# Substitutions in a minibinder designed against NusA

Target, transcription elongation factor NusA from the TACK group (possibly a single domain): MVKIPLDYICVKTGILCPRCHRLVESGKVSKEEIPIMKALIELEEDKEFKQLKDVTYYKAIVGKDLIVIIVKSGGADQLVLKRAAKALSDALGKRVQIVEQTGDQKRLAAELLSPVRINGVNTVWLPDGSTEYIVRISRYELRSLPAKIEVLEEILSKMLGSTARIRAE

Starting minibinder, 63 residues: MKIKFIEFPGSPFSVVLDRENIHMIIIKGGKPYIFQMDKKDPNWEKHIDFMMEEVEEIERRMQ

Predicted complex (target, then binder):
């Protein structure tokens, strides 16, 4: 079965045991992730999506018009994950994108902005000690972004853990 | 060890290059801004002007 941070029964029923309740109350798992995890485990019941058994769910980021699900794909085929994202979009009523979990910030940004290629990611340390990220793209590819730039910046900021900006150059 | 310091006399910035990264240090109003980018980034030298413009933008936001 797909690996999720809550117990399968708790996600399926919507009735959280004490352990799962503490994970949600502490903020380690967001309440808005529960319907996403439910949709994911239900999708695995379809024979077309049996490969989801190899997938580890890490997190979902819920934006206004876009849900990003961060996973370790394991042995799951990328075409199957693409079809799963479409099926989840239909079930959840928002566009869904599945992104591979990695410590490489450039890869995370590249997957989110696909098919737009990134030129690079700058890390900026500000005088107050805070960090910002600048994701650089080609000016000619701005219209090809998969969502509004503001939505992508919000999701990137949550994915990277600090303010992120997308800049055309 | 391949650590290089590049200074521009009369300029508010200096550049430090190590094995994998480029660090651009920009002093504005007595305050340091440090940009880090990967050396594998194509044409990284051409982005110095971009980083200077980004400091100006960040300062406008922080006012």

The site consists mostly of target β-strands, and every target residue named here is numbered above 100. The binder's fourth strand pairs with the target through backbone hydrogen bonds from I34 to W125 and from Q36 to T123. Its side chains and the binder's helix cover a nonpolar patch formed by V124, L126, P127 and I134. The charged target residues E132, R136, R165, R167 and E169 lie alongside.

All structures and binding effects described here are computed, and none has been tested by experiment.

## P32I, D41Y, E57S and R61L

In the starting design, binder D41 and R61 form salt bridges with target R136 and E132, and R61 also lies near R165. P32 grazes W125 through P127, and E57 grazes R167. The mutant is a poorer predicted binder than the start and has no reliable placement on the target. Losing the salt bridges may be responsible, although the four effects cannot be separated.

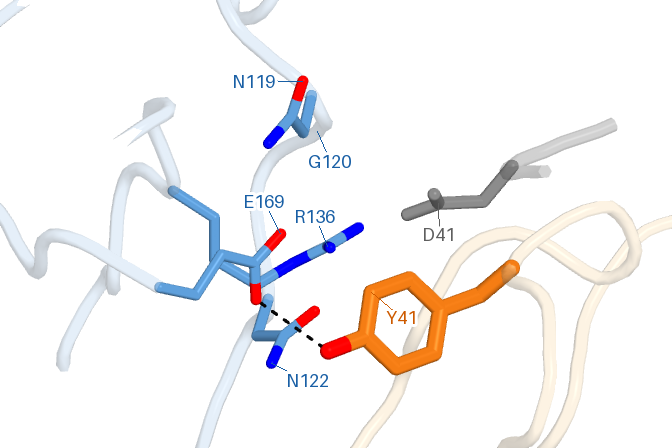
D41Y is shown with the old side chain in gray, the new one in orange, and target residues including N122, R136 and E169 in blue. Dashes in these pictures mark polar contacts in a single prediction; the text goes by what most predictions agree on, which may be fewer bonds.

## H47M, F50L, E54M and E57G

These substitutions all fall in the binder's helix. H47 hydrogen-bonds to R136 and E169, while F50 rests against I134, R136 and R167. E54 contacts I134 and pairs with R167, which E57 only brushes. By the model, the mutant is less likely to bind than the start. Its position is uncertain, perhaps because the helix loses polar partners for the target's charged surface.

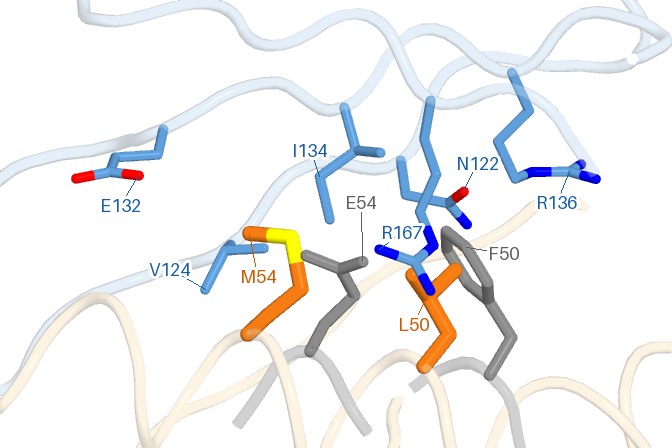
F50L and E54M are shown with target residues including I134, R136 and R167.

## E57D

This substitution shortens a helix glutamate that has only marginal contact with R167. Predicted binding is essentially unchanged, and the start remains the running best. D57 lightly touches R165 instead, so it seems to keep a negative charge loosely placed near the target's arginines.

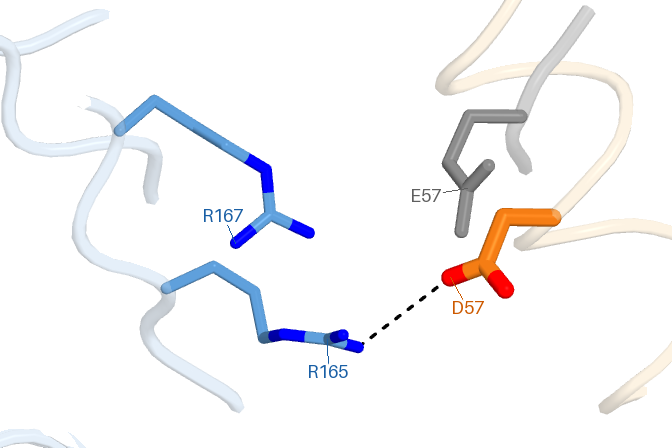
E57D is shown beside target R165 and R167.

## Q36T

On the pairing strand, binder Q36 bonds to the T123 backbone and lies against W125. The mutant is about as likely to bind as the start, by the model, and is not kept. T36 retains the backbone bond and hydrogen-bonds to W125, while M37 reaches N122 and E57 forms a salt bridge with R165. Threonine generally suits strands, but the added contacts bring no clear benefit.

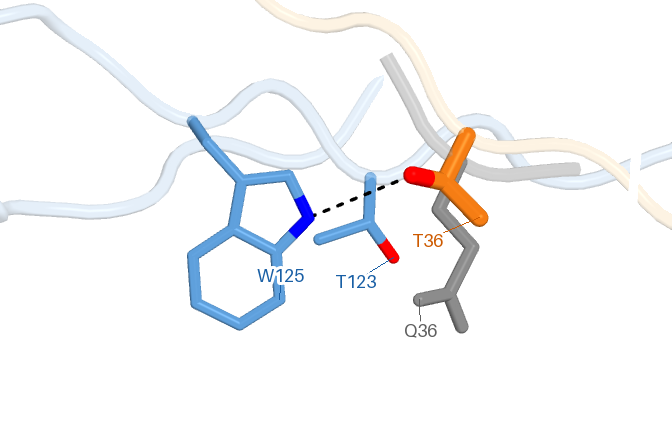
Q36T is shown with target T123 and W125.

## P32M

Binder P32, early in the pairing strand, skims W125, L126 and P127. Methionine is expected neither to help nor to hurt, so proline stays. M32 makes the same faint contacts, suggesting that its extra length finds little to cover.

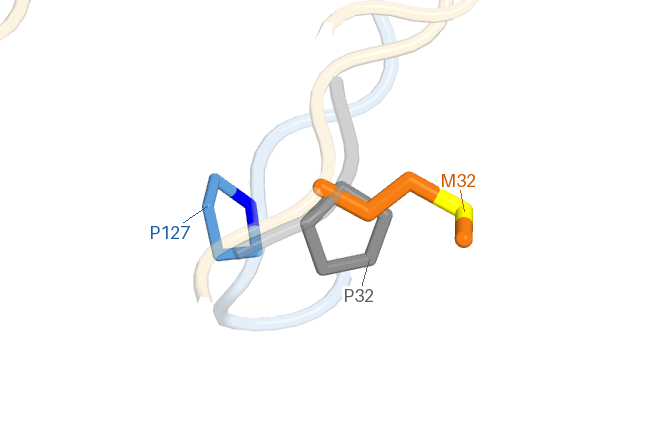
P32M is shown near target P127.

## M51S

Binder M51 sits in the helix, just within reach of N122. Replacing it with serine is expected to hurt binding, and the start is retained. No dependable complex emerges. The small polar side chain may leave a gap in the packing that supports the helix at the interface.

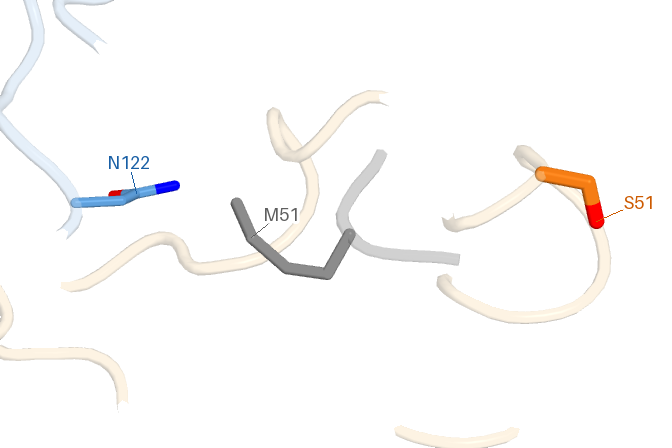
M51S is overlaid on the earlier design's pose beside target N122.

## F50Q

Glutamine replaces the helix phenylalanine that lies across I134, R136 and R167. The mutant is about as good a predicted binder as the start and is not carried forward. Its placement is unreliable, so contacts cannot explain why losing the ring makes so little difference here.

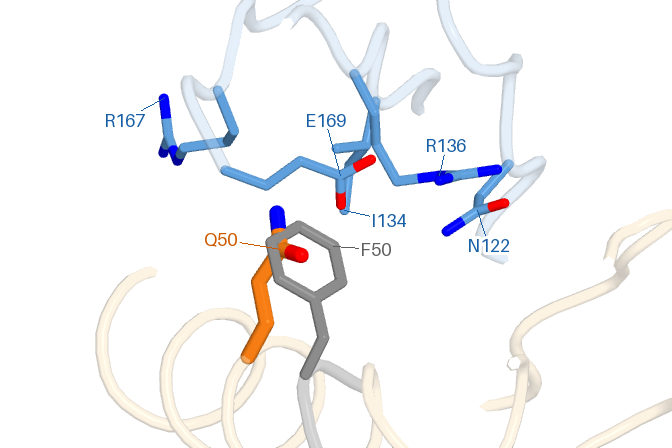
F50Q is shown with target residues including I134, R136 and R167.

## M51F

An aromatic ring replaces the helix methionine that grazes N122. The mutant is a better predicted binder and becomes the running best. F51 packs against N122, and binder Q36 gains a backbone hydrogen bond to the same residue. The bulky, rigid ring probably fills space that methionine occupies loosely and serine leaves open.

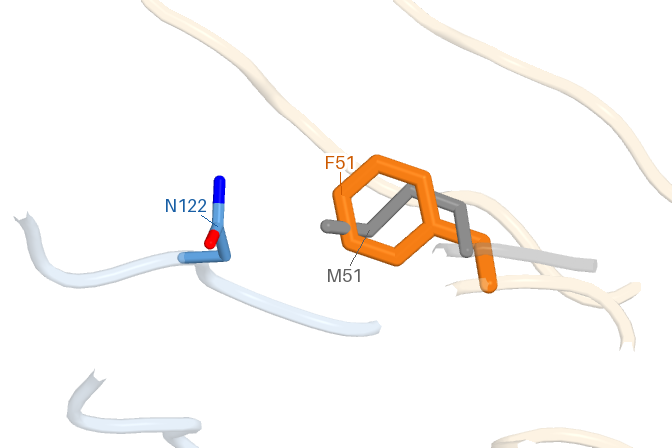
M51F is shown beside target N122.

## E54Q

With F51 in place, this substitution neutralizes helix residue E54, which contacts I134 and forms a salt bridge with R167. By the model, the mutant is more likely to bind, and it becomes the running best. Q54 stays against I134, while E57 takes over the salt bridge. A neutral amide may be easier to bury beside isoleucine, especially when a neighbor can satisfy the arginine.

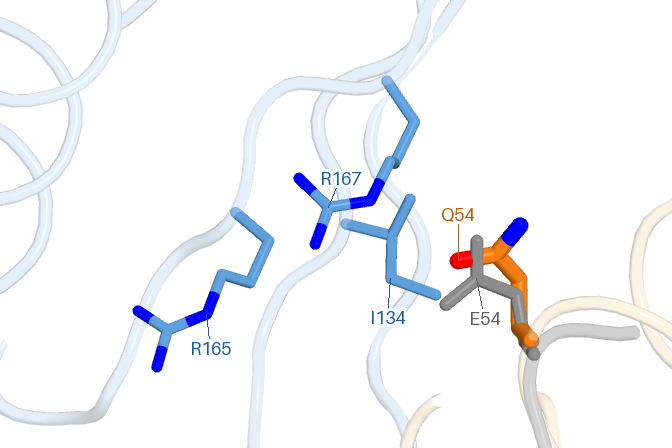
E54Q is shown with target I134, R165 and R167.

## F35H

Binder F35 projects from the pairing strand onto V124 and I134. The histidine mutant is a far poorer predicted binder than the running best, which carries M51F and E54Q. It has no well-defined position on the target, plausibly because a smaller, polar ring is ill suited to these aliphatic side chains.

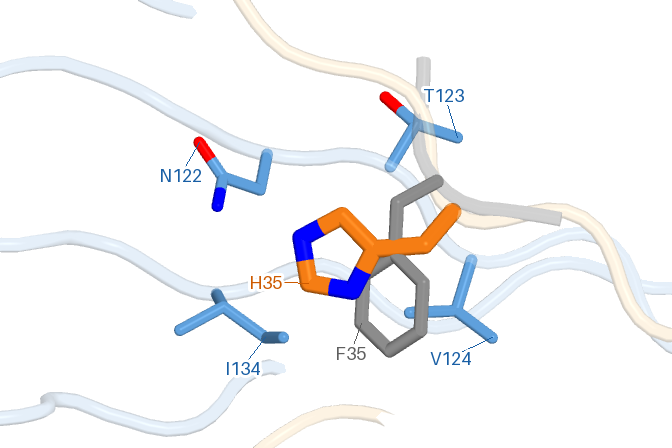
F35H is shown with target N122, T123, V124 and I134.

## K31Y, F35Y, F50H and F51Q

On the binder's strand, K31 contacts P127 and F35 covers V124 and I134. On its helix, F50 meets I134, R136, R167 and E169, and F51 meets N122. Together, the substitutions are expected to hurt binding severely, and no reliable complex results. Making three phenylalanine positions more polar probably disrupts the central packing, but no single change can be blamed.

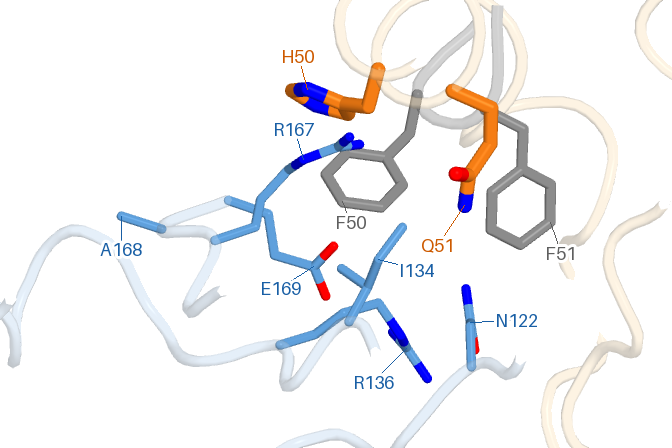
F50H and F51Q are shown with target residues including N122, I134, R136 and R167.

## F50Y

This substitution adds a hydroxyl to the binder ring lodged among I134, R136, R167 and E169. The mutant is much less likely to bind, by the model, and cannot be placed with confidence. The site may lack the room or a well-positioned hydrogen-bond partner for that hydroxyl.

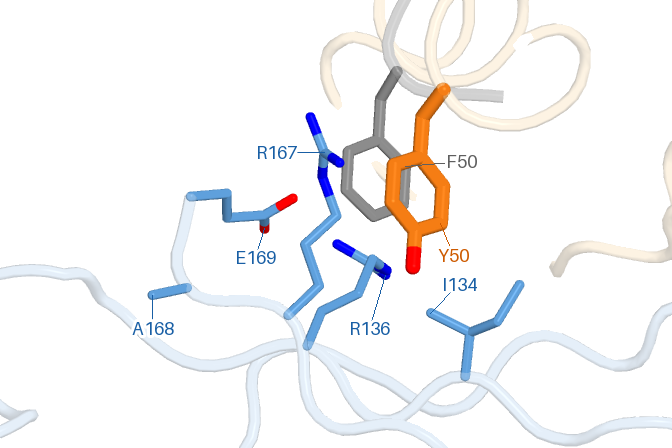
F50Y is shown among target I134, R136, R167, A168 and E169.

## I34M

Binder I34 pairs with the backbone of W125 and also packs against that residue. Methionine is expected to hurt binding and is not kept. Both interactions persist, so the contacts do not explain the result. One possibility is that the more flexible methionine supports the strand less well.

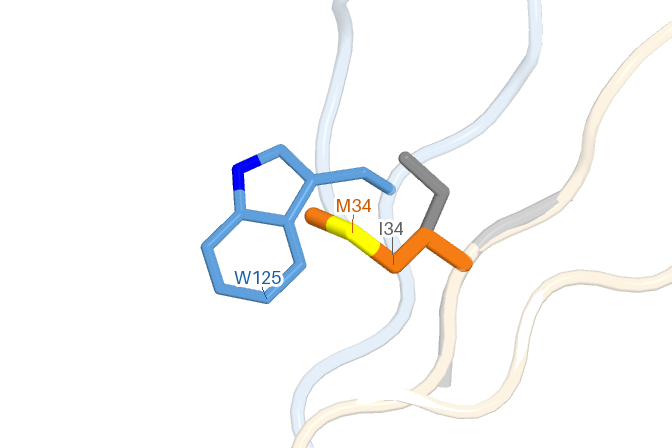
I34M is shown beside target W125.

## Y33R

Y33, on the pairing strand, covers target L126 and P127. The arginine mutant is a much poorer predicted binder, with no trustworthy bound arrangement. A flexible, charged side chain is probably a poor replacement for a flat ring on this nonpolar surface.

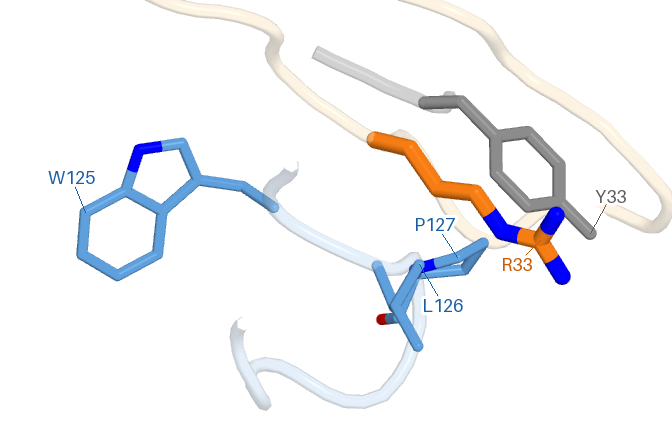
Y33R is overlaid on the earlier design's pose with target W125, L126 and P127.

## F50V

Valine replaces the helix ring that spans I134, R136, R167 and E169. The substitution is expected to hurt greatly, and the binder's position becomes uncertain. Valine may be too short, and it is also unfavorable in helices. Together with F50Y, this suggests a close fit for phenylalanine in the running best, although glutamine makes little difference in the starting design.

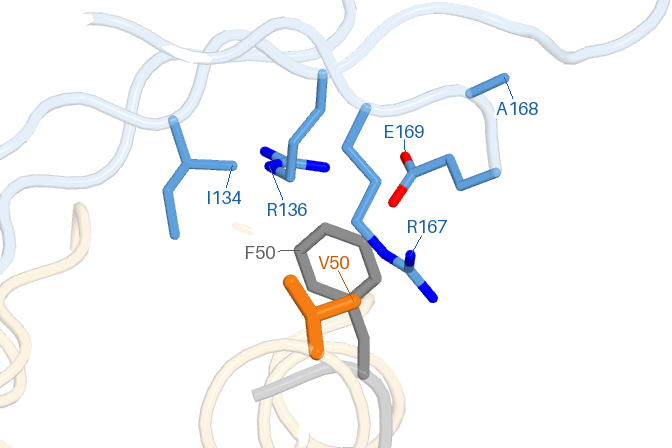
F50V is shown among target I134, R136, R167, A168 and E169.

## F35W

This substitution enlarges the strand residue that sits on V124 and I134. By the model, the mutant is less likely to bind, and the running best stands. W35 contacts N122 and V124, while F51 loses N122 and Q54 loses I134. New contacts from P32 to P127 and from I58 to E132 suggest that the larger ring shifts the binder at the expense of its central packing.

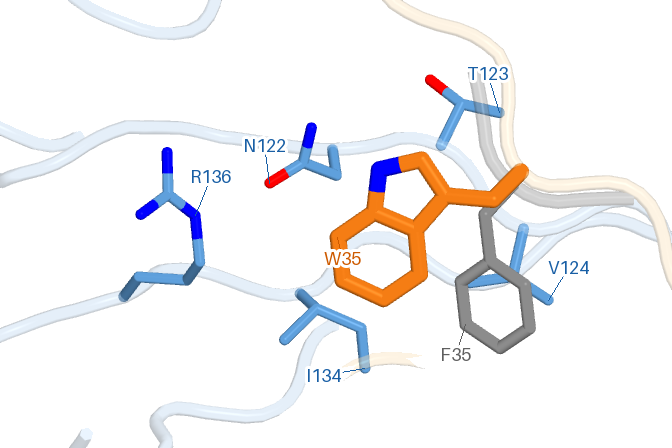
F35W is shown with target residues including N122, V124 and I134.

## I3T, I34E, K40S and E57D

Binder I3, in the first strand, and K40, in a loop, make no consistent target contact. I34 pairs with and rests on W125, and E57 forms a salt bridge with R167. The mutant is a better predicted binder, and all four substitutions enter the running best.

T3 and S40 still lack steady contacts, E34 and D57 preserve the earlier interactions, and Q54 now packs against R167. The shorter aspartate may settle that arginine against the helix, and extra negative charge may suit an arginine-rich site. No substitution can be credited individually, and E57D alone has no clear effect in the starting design.

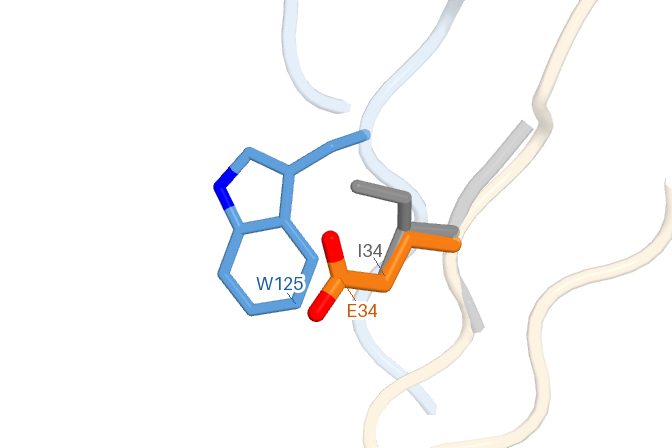
I34E is shown beside target W125.

## H47K

In the running best, helix residue H47 hydrogen-bonds to E169. Lysine is expected to help binding and is carried forward. K47 forms a salt bridge with E169, which appears to outweigh the nearby positive charge of R136. Elsewhere, P32 settles against P127 and Q54 hydrogen-bonds to R167, while F35 and Q54 lose their packing with I134, so a small rearrangement may also contribute.

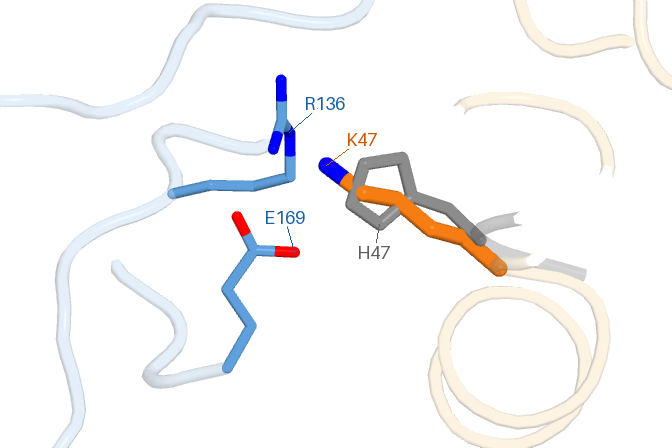
H47K is shown with target R136 and E169.

## E34K, D38R, E53Q and D57S

Binder E34 pairs with W125, loop residue D38 forms a salt bridge with K106, and D57 forms another with R167. E53, in the helix, has no lasting target contact. The mutant is far less likely to bind, by the model, and is discarded. It has no reliable placement, probably because removing four acids and adding two bases eliminates those salt bridges and repels the target's basic residues. The individual contributions are unresolved.

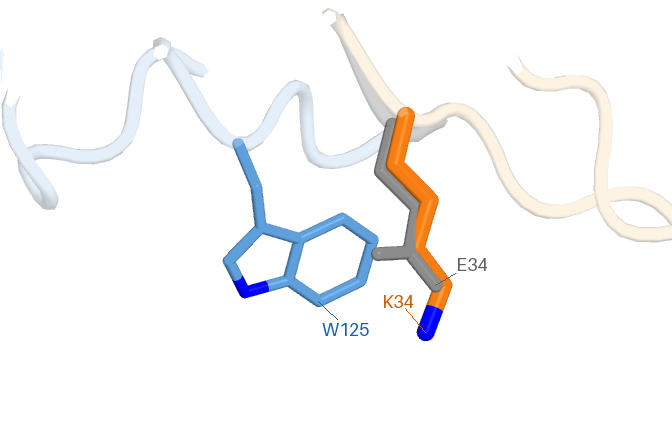
E34K is shown beside target W125.

## The final design and what the target favors

The best design overall carries I3T, I34E, K40S, H47K, M51F, E54Q and E57D. It is a far better predicted binder than the start, and its interface is modeled with confidence.

Final sequence: MKTKFIEFPGSPFSVVLDRENIHMIIIKGGKPYEFQMDKSDPNWEKKIDFFMEQVEDIERRMQ

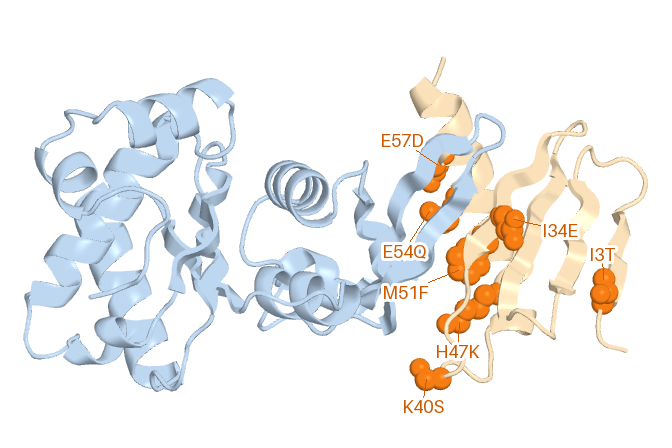
The final complex is shown with the target in pale blue, the binder in pale orange, and side chains that differ from the start as orange spheres.

The predictions favor a binder strand that pairs with target W125 and T123 through the backbone at positions 34 and 36. Those side chains allow some variation, though methionine at 34 is disfavored. Aromatic residues supply much of the packing, with Y33 on L126 and P127, F35 on V124, F51 on N122, and F50 among I134, R136, R167 and E169. Binder I58 and M62 add nonpolar cover over L126.

Around this center, the predictions favor a neutral amide at 54 and complementary charges, with K47 facing E169, D57 facing R167, D38 facing K106 and R61 facing E132. Support for the last three pairs comes from modeled contacts and combined substitutions. The changes to avoid, by the model, are arginine at 33, histidine or tryptophan at 35, tyrosine or valine at 50, serine at 51, and broad replacement of the binder's acidic residues with neutral or basic ones.